# Minibinder variants against a bacterial DUF5615 protein

The target is a bacterial DUF5615 domain-containing protein, possibly one domain of a longer chain. Its site consists of a strand rich in arginine and the helices and loops nearby.

Target sequence: MIKFLLDQNLSPKTVAFLRSLGWEAKDLRELGKSGADDHEIYELAKAGNWIFVTYDLDFSRRFMADKKLEGLILLRVHPQTVEILHPVLQDFLQKVKPEDLRGSIATLELHRYRLRKVRG

Starting binder, 83 residues: MTYKERYRRYVAEVLSEELTEEDKKLIDEALDLFEKKYPDPAFFEWLAKTYILIWVDEKGNAVPVPDEDDVFEEIKKEYEEAQ

Predicted starting complex, target first:
């Protein structure tokens, strides 16, 4: 079952939104990991088999390097408001089968989605 | 099977909904534009196996690929580094 882990700089409203759509989702704050560095966060996401959701490009580099994350949603939506972000998330998740998020980096922009296969 | 047929099948496997005739037309137009812009069959084959790209309007409807888009240059650089 696909489950999402949201970076702590995303609004708490976004984890609630994903849950309202029927997805299993947690926020890093819920795991008591405030103040963890990127390495610790990445290891946590791998260990839990989370699809990690973030604005931070450095996580894509980590995933490309070791290829071990369950999946990554990289947000490049501006402005970073829930009114802009939530429709994008909903539309993307309706378009793409959950199993194709596994092993992939999904980059979400206002006018374009990219799905990059990392694990074959 | 032609590369266009193979790519359409790959897209259909990834997407949650069946491809409409309009979707197939958008895909074929994108592939035609891409072939003209990047006459490098190896890059094209790699791109078609590695990426799915969807351009959308404000309502989430799929739209034609723009004539000019910076994403192809970004991906071309990635392909060249992977050689």
């Amino acid at each position: 079952m696909i489950k999402f882990l949201l970076d702590q700089n995303l609004s708490p409203k976004t984890v609630a939104f994903l849950r309202s759509l029927g997805w299993e989702a947690k926020d890093l704050r819920e795991l008591g990991k405030s103040g963890a560095d990127d390495h610790e966060i990445y290891e946590l996401a791998k260990a839990g088999n989370w699809i990690f959701v973030t604005y931070d490009l450095d996580f894509s580099r980590r995933f490309m390097a070791d290829k071990k994350l369950e999946g990554l949603i990289l947000l490049r939506v501006h402005p970073q408001t829930v009114e802009i972000l939530h429709p994008v998330l909903q539309d993307f998740l309706q378009k793409v089968k959950p199993e194709d998020l596994r092993g992939s980096i999904a980059t979400l922009e206002l006018h374009r989605y990219r799905l990059r296969k990392v694990r074959g | 099977m032609t590369y266009k047929e193979r790519y359409r099948r790959y897209v259909a496997e990834v997407l949650s909904e069946e491809l409409t005739e309009e979707d197939k037309k958008l895909i074929d137009e994108a592939l035609d534009l891409f072939e003209k812009k990047y006459p490098d069959p190896a890059f094209f084959e790699w791109l078609a196996k590695t990426y799915i790209l969807i351009w959308v309007d404000e309502k989430g409807n799929a739209v034609p690929v723009p004539d000019e888009d910076d994403v192809f240059e970004e991906i071309k650089k990635e392909y060249e580094e992977a050689q």

The binder's strand, residues 51 to 56, pairs backbone to backbone with the target stretch from His111 to Lys117. Acidic residues in and just before the binder's fourth helix face target Arg112, Arg114 and Arg116, while the end of its first helix meets the target around Lys97.

All structures are computed, and each verdict on binding comes from a predicted interface score, not a measurement. Every variant makes its swaps on the current lead, initially the starting binder, and is compared with it. Swapped residues always belong to the binder.

## 1. Tyr51→Ala

Tyr51→Ala is far inferior by the score. The tyrosine opens the binder's strand and rests against target Arg116, whereas the alanine variant cannot be placed reliably on the target. A methyl group probably cannot replace the broad surface that a ring offers to arginine.

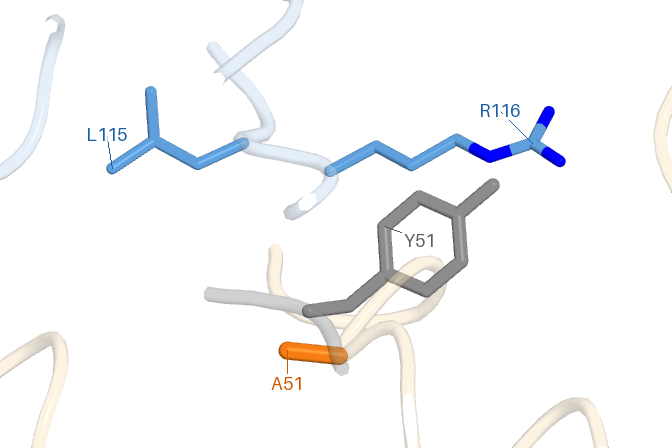
Tyr51→Ala beside target Leu115 and Arg116, with the old side chain gray, the new one orange and target residues blue. Throughout, dashed lines are the polar contacts of just the one model drawn; a bond that most other predictions lack is treated as absent in the text.

## 2. Ile52→Trp

With Ile52→Trp, the design scores as greatly inferior. This strand isoleucine meets target Leu115 through both a backbone hydrogen bond and nonpolar contact. Tryptophan leaves the complex uncertain, perhaps because its double ring is too bulky for the strands to pair closely.

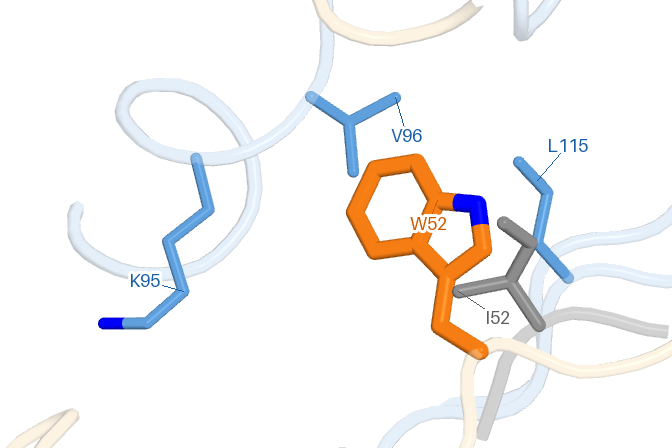
Ile52→Trp laid onto the earlier pose, with target Lys95, Val96 and Leu115.

## 3. Leu15→Tyr + Tyr51→Val

The score ranks Leu15→Tyr + Tyr51→Val as much inferior. Binder Leu15, in the first helix, only grazes target Lys95, Val96 and Lys97, while binder Tyr51 supports target Arg116. No dependable arrangement emerges after the swaps. Losing the ring at 51 is a plausible cause, given variant 1, but the two effects are not separated.

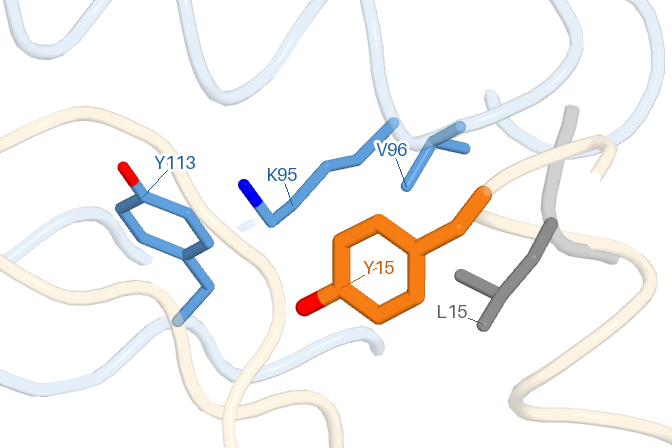
Leu15→Tyr overlaid on the earlier pose, near target Lys95, Val96 and Tyr113.

## 4. Lys49→Trp + Trp55→Pro

Lys49→Trp + Trp55→Pro comes out far inferior. In the current lead, Lys49 of the third helix just brushes target Lys117, and Trp55 of the strand lies against target Arg112. The variant's position on the target is unresolved. Proline removes both the aromatic surface and a backbone NH, and suits strands poorly, although the swap at 49 may also contribute.

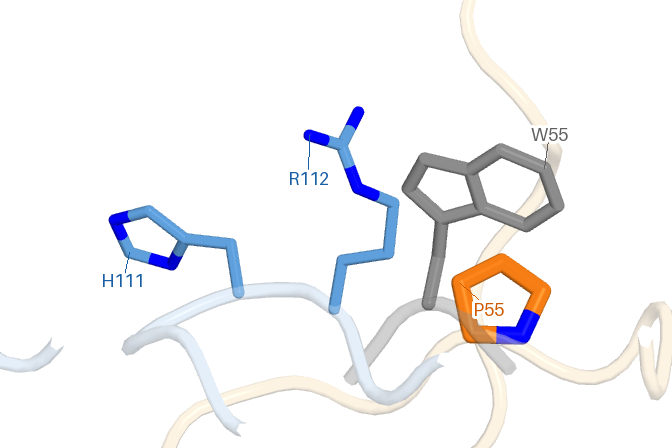
Trp55→Pro laid onto the earlier pose, with target His111 and Arg112.

## 5. Val14→Arg

Val14→Arg scores about level with the current lead and is not kept. Either residue, near the end of the first helix, makes a backbone hydrogen bond with target Lys97 and touches target Asp100. Arginine adds a salt bridge to that aspartate but also approaches target Lys117, so attraction and repulsion may cancel.

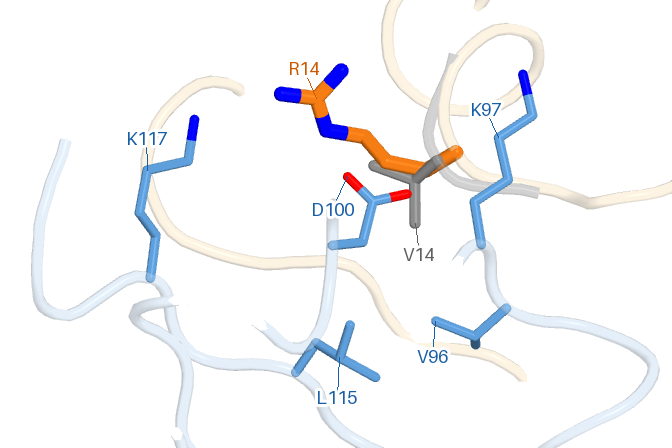
Val14→Arg among target Lys97, Asp100 and Lys117.

## 6. Gly60→Tyr

By the score, Gly60→Tyr is inferior by a wide margin. The glycine sits in the loop after the binder's strand, where its backbone hydrogen-bonds to target Lys95. Tyrosine yields no trustworthy model of the complex. The loop may need glycine's small size or its unusual range of backbone angles.

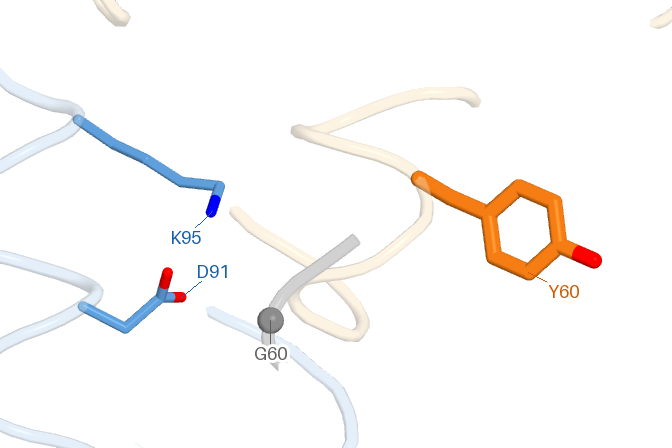
Gly60→Tyr superimposed on the earlier pose, beside target Asp91 and Lys95.

## 7. Leu15→Gln

Leu15→Gln leaves the score essentially unchanged, and leucine stays. Glutamine gives up the faint contact with target Lys95 to Lys97. Binder Tyr10 also loses touch with target Lys117, and binder Val14 loses its backbone bond to target Lys97. New contacts may compensate: binder Ile52, Val56 and Asp69 settle against target Asp100, Lys95 and Arg112, respectively.

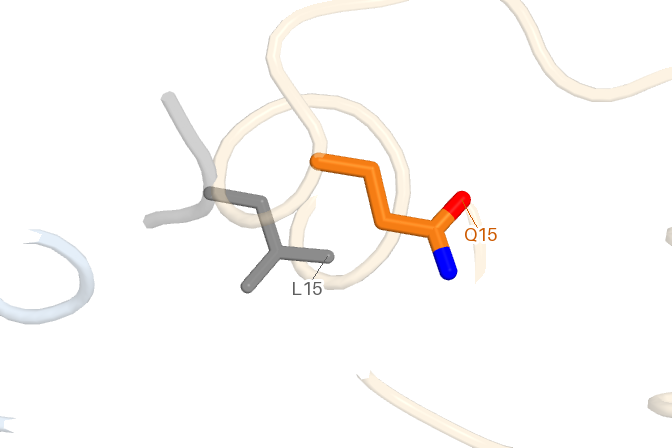
Leu15→Gln with the old binder laid onto the new pose and no target residue near enough to draw.

## 8. Leu15→Trp

Leu15→Trp is inferior by the score. Leucine's light contact with target Lys95 to Lys97 gives way to an uncertain placement of the binder. Since glutamine is tolerated here, tryptophan's bulk is a likelier problem than the loss of that contact.

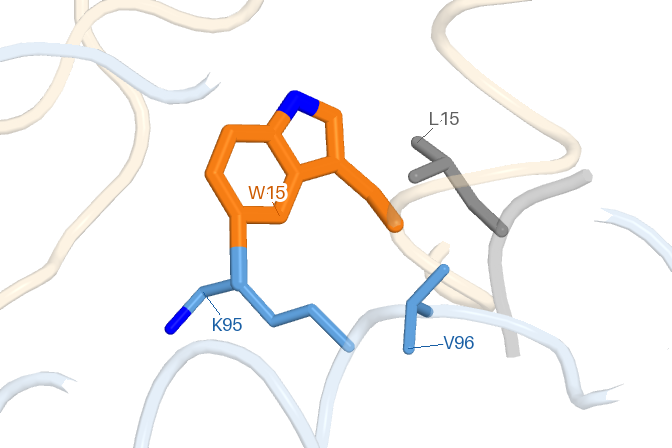
Leu15→Trp next to target Lys95 and Val96.

## 9. Glu74→Val

Glu74→Val gives a far inferior score. The glutamate reaches from the fourth helix to form a salt bridge with target Arg114, and with valine no reliable complex is predicted. Valine cannot pair with the charge and is less suited to helices, either of which could matter.

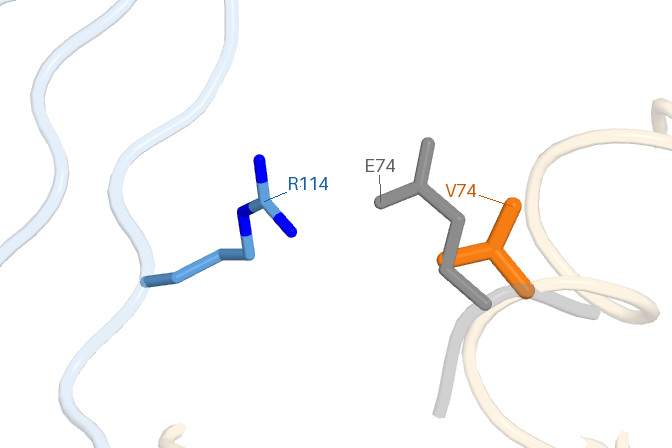
Glu74→Val laid onto the earlier pose, with target Arg114.

## 10. Ile54→Val + Val56→Thr

The pair Ile54→Val + Val56→Thr ranks as inferior. Both strand positions keep their backbone bonds, 54 to target Tyr113 and 56 to target His111. Both new side chains touch that tyrosine, but threonine loses valine's packing against the histidine. An extra salt bridge appears between binder Glu74 and target Arg76. Added polarity at 56 may be the cost, though neither swap is tested alone.

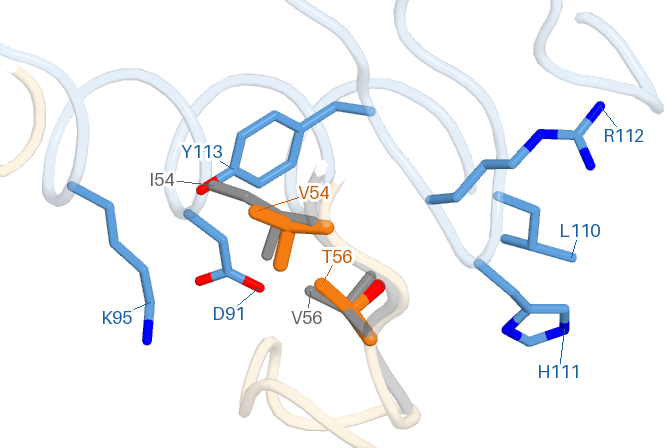
Ile54→Val + Val56→Thr with target Lys95, His111, Arg112 and Tyr113.

## 11. Tyr51→Gln + Glu74→Val

Tyr51→Gln + Glu74→Val proves greatly inferior by the score. It removes both the ring lying on target Arg116 and the acid paired with target Arg114, and the binder's placement becomes doubtful. The valine swap is already very damaging alone, so glutamine's share is unknown.

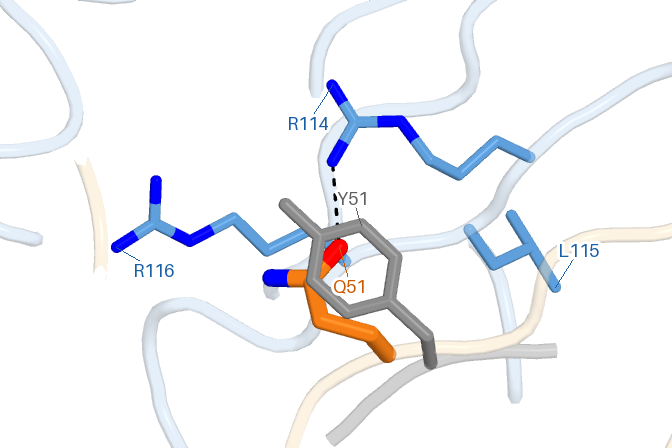
Tyr51→Gln beside target Arg114, Leu115 and Arg116.

## 12. Glu29→Arg + Ala82→Glu

Glu29→Arg + Ala82→Glu is superior by the score and becomes the current lead, carrying both swaps forward. Position 29, in the second helix, has no lasting target contact before or after. Alanine at 82, near the end of the fourth helix, has none either, but glutamate there forms a salt bridge with target Arg116. That bridge is a plausible explanation, although an indirect effect from position 29 cannot be excluded.

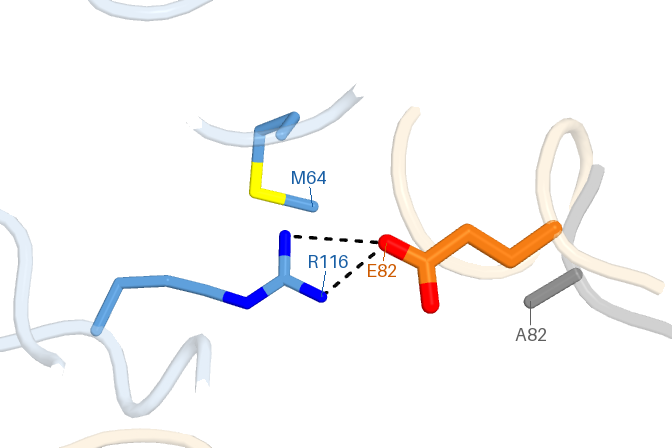
Ala82→Glu with target Met64 and Arg116.

## 13. Val56→Ser

Against the current lead, Val56→Ser scores as far inferior. Serine retains the backbone bond to target His111 but loses valine's packing against that residue and target Tyr113. It gains hydrogen bonds to target Asp91 and Lys95, and binder Trp46 comes to touch target Arg116. These additions apparently cannot replace nonpolar contact at the strand's end, a reading consistent with threonine in variant 10.

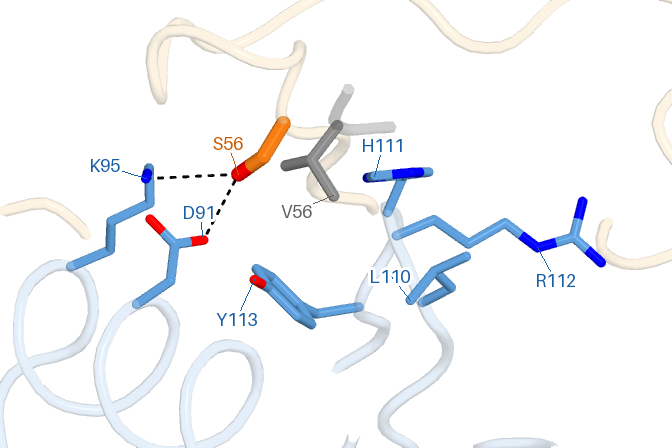
Val56→Ser among target Asp91, Lys95, His111 and Tyr113.

## 14. Tyr51→Trp

Tyr51→Trp is much inferior by the score. In the current lead the tyrosine lies against target Arg114, Leu115 and Arg116, and tryptophan touches the same residues, so the contacts do not explain the drop. Together with the earlier swaps here, this suggests that tyrosine's particular shape or hydroxyl matters.

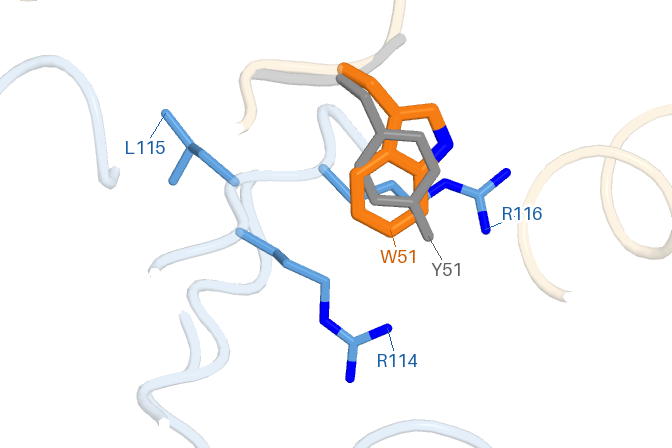
Tyr51→Trp alongside target Arg114, Leu115 and Arg116.

## 15. Glu82→Asp

The score rates Glu82→Asp superior, making this variant the current lead. Both acids form a salt bridge with target Arg116, so the contacts show no clear reason for the gain. Aspartate is one methylene shorter and might hold its charge in a better position or with less flexibility.

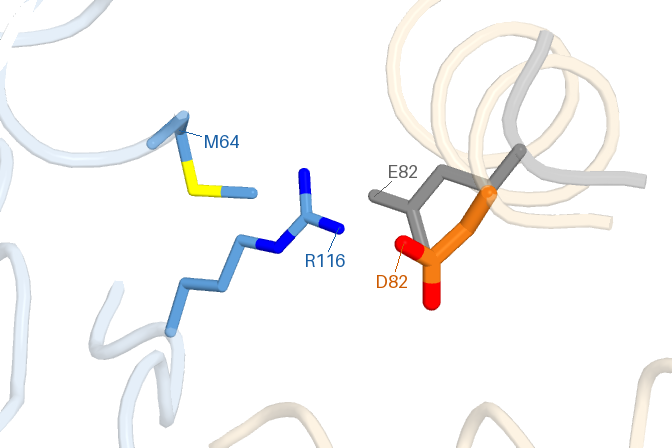
Glu82→Asp near target Met64 and Arg116.

## 16. Ser16→Asp + Asp70→His

With Ser16→Asp + Asp70→His, the score is far inferior. Binder Ser16, in the loop after the first helix, touches target Lys97, and binder Asp70, in the fourth helix, forms a salt bridge with target Arg112. The variant cannot be positioned with confidence. A mostly neutral histidine would probably forfeit the bridge, but either swap could be responsible.

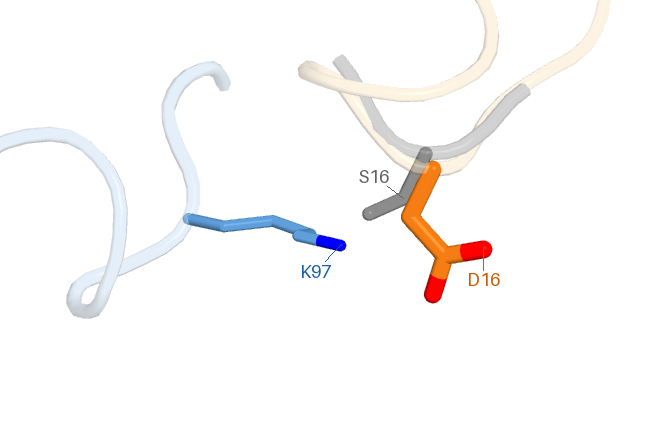
Ser16→Asp overlaid on the earlier pose, with target Lys97.

## 17. Gly60→Asn

Gly60→Asn scores as inferior by a large margin. The loop keeps its backbone hydrogen bond to target Lys95, asparagine adds contact with target Asp91, and binder Ile54 now touches target Tyr113. No lost contact accounts for the result. Since tyrosine also fares badly, the loop may adopt a shape that is strained by a side chain.

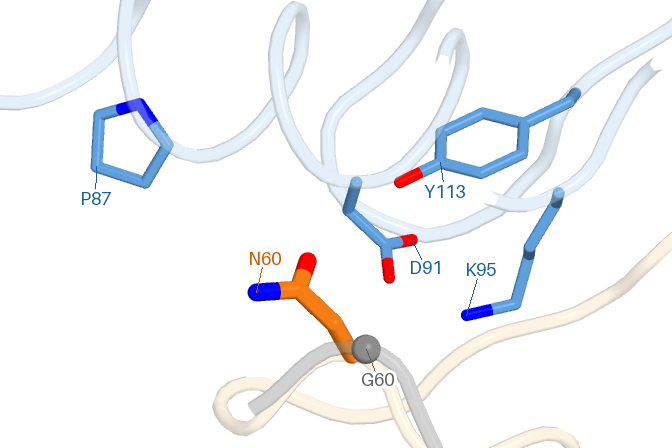
Gly60→Asn with target Pro87, Asp91, Lys95 and Tyr113.

## 18. Tyr10→Arg

Tyr10→Arg earns a superior score and takes over as the current lead. In the first helix, tyrosine rests against target Lys117, whereas arginine loses that packing and puts a positive charge near the lysine. This would normally be unfavorable, so the contacts leave the gain unexplained. An effect within the binder, such as arginine's preference for helices, is possible.

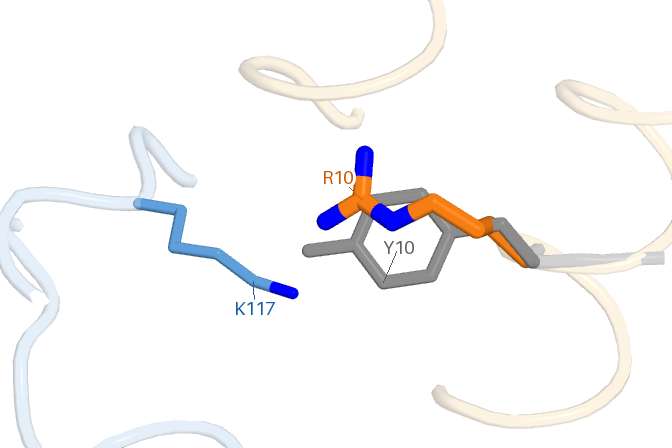
Tyr10→Arg beside target Lys117.

## 19. Glu74→Asp

Glu74→Asp is roughly on a par with the current lead, so glutamate is retained. The shorter acid preserves the salt bridge with target Arg114. Set beside the valine in variant 9, this suggests that charge matters more here than length.

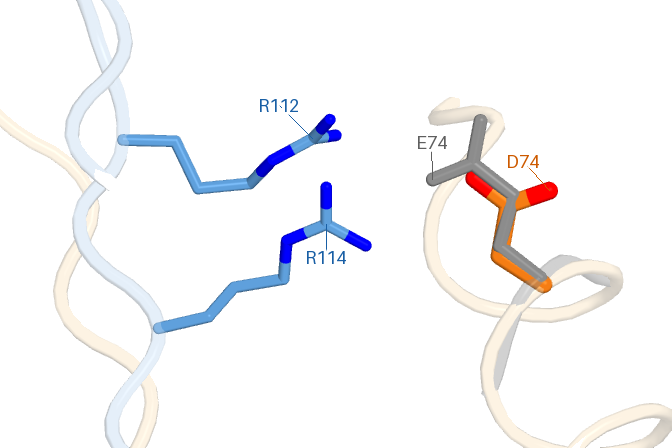
Glu74→Asp with target Arg112 and Arg114.

## The final design

Variant 18 is the best overall. It differs from the start by Tyr10→Arg + Glu29→Arg + Ala82→Asp, is far superior to it by the score, and has a confidently predicted interface.

Final sequence: MTYKERYRRRVAEVLSEELTEEDKKLIDRALDLFEKKYPDPAFFEWLAKTYILIWVDEKGNAVPVPDEDDVFEEIKKEYEEDQ

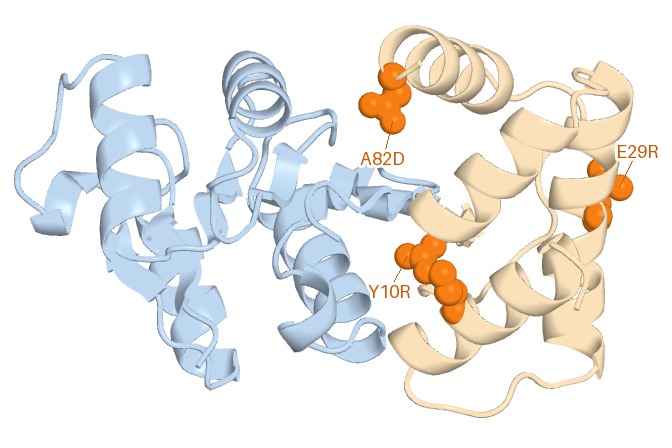
The whole final complex, with the target pale blue, the binder pale orange and side chains that differ from the start as orange spheres.

## What this target wants from a binder

The predictions favor a binder that pairs with the target's strand, using the backbone at positions 50, 52, 54 and 56 to hydrogen-bond with target Lys117, Leu115, Tyr113 and His111. Along the binder's strand they prefer tyrosine at 51, isoleucine over tryptophan at 52 and a nonpolar valine at 56, followed by glycine at 60 in the loop. Binder Trp55 covers target Arg112, though its role is not tested alone.

They also favor acids facing the target's arginines. Binder Asp69 and Asp70 pair with target Arg112, either acid at 74 pairs with target Arg114, and binder Glu78 and Asp82 pair with target Arg116. At 82, aspartate is preferred to glutamate. The binder's first helix is more permissive, accepting valine or arginine at 14 and leucine or glutamine at 15, while arginine outranks tyrosine at 10 for reasons that remain unclear.

For predicted binding, the changes to avoid are tryptophan at 15, 51 or 52, a small residue at 51, a small polar one at 56, replacement of the glycine at 60, loss of the acid at 74, and probably proline within the strand. Extra contacts alone are a poor guide, since several variants gain them and still score as inferior.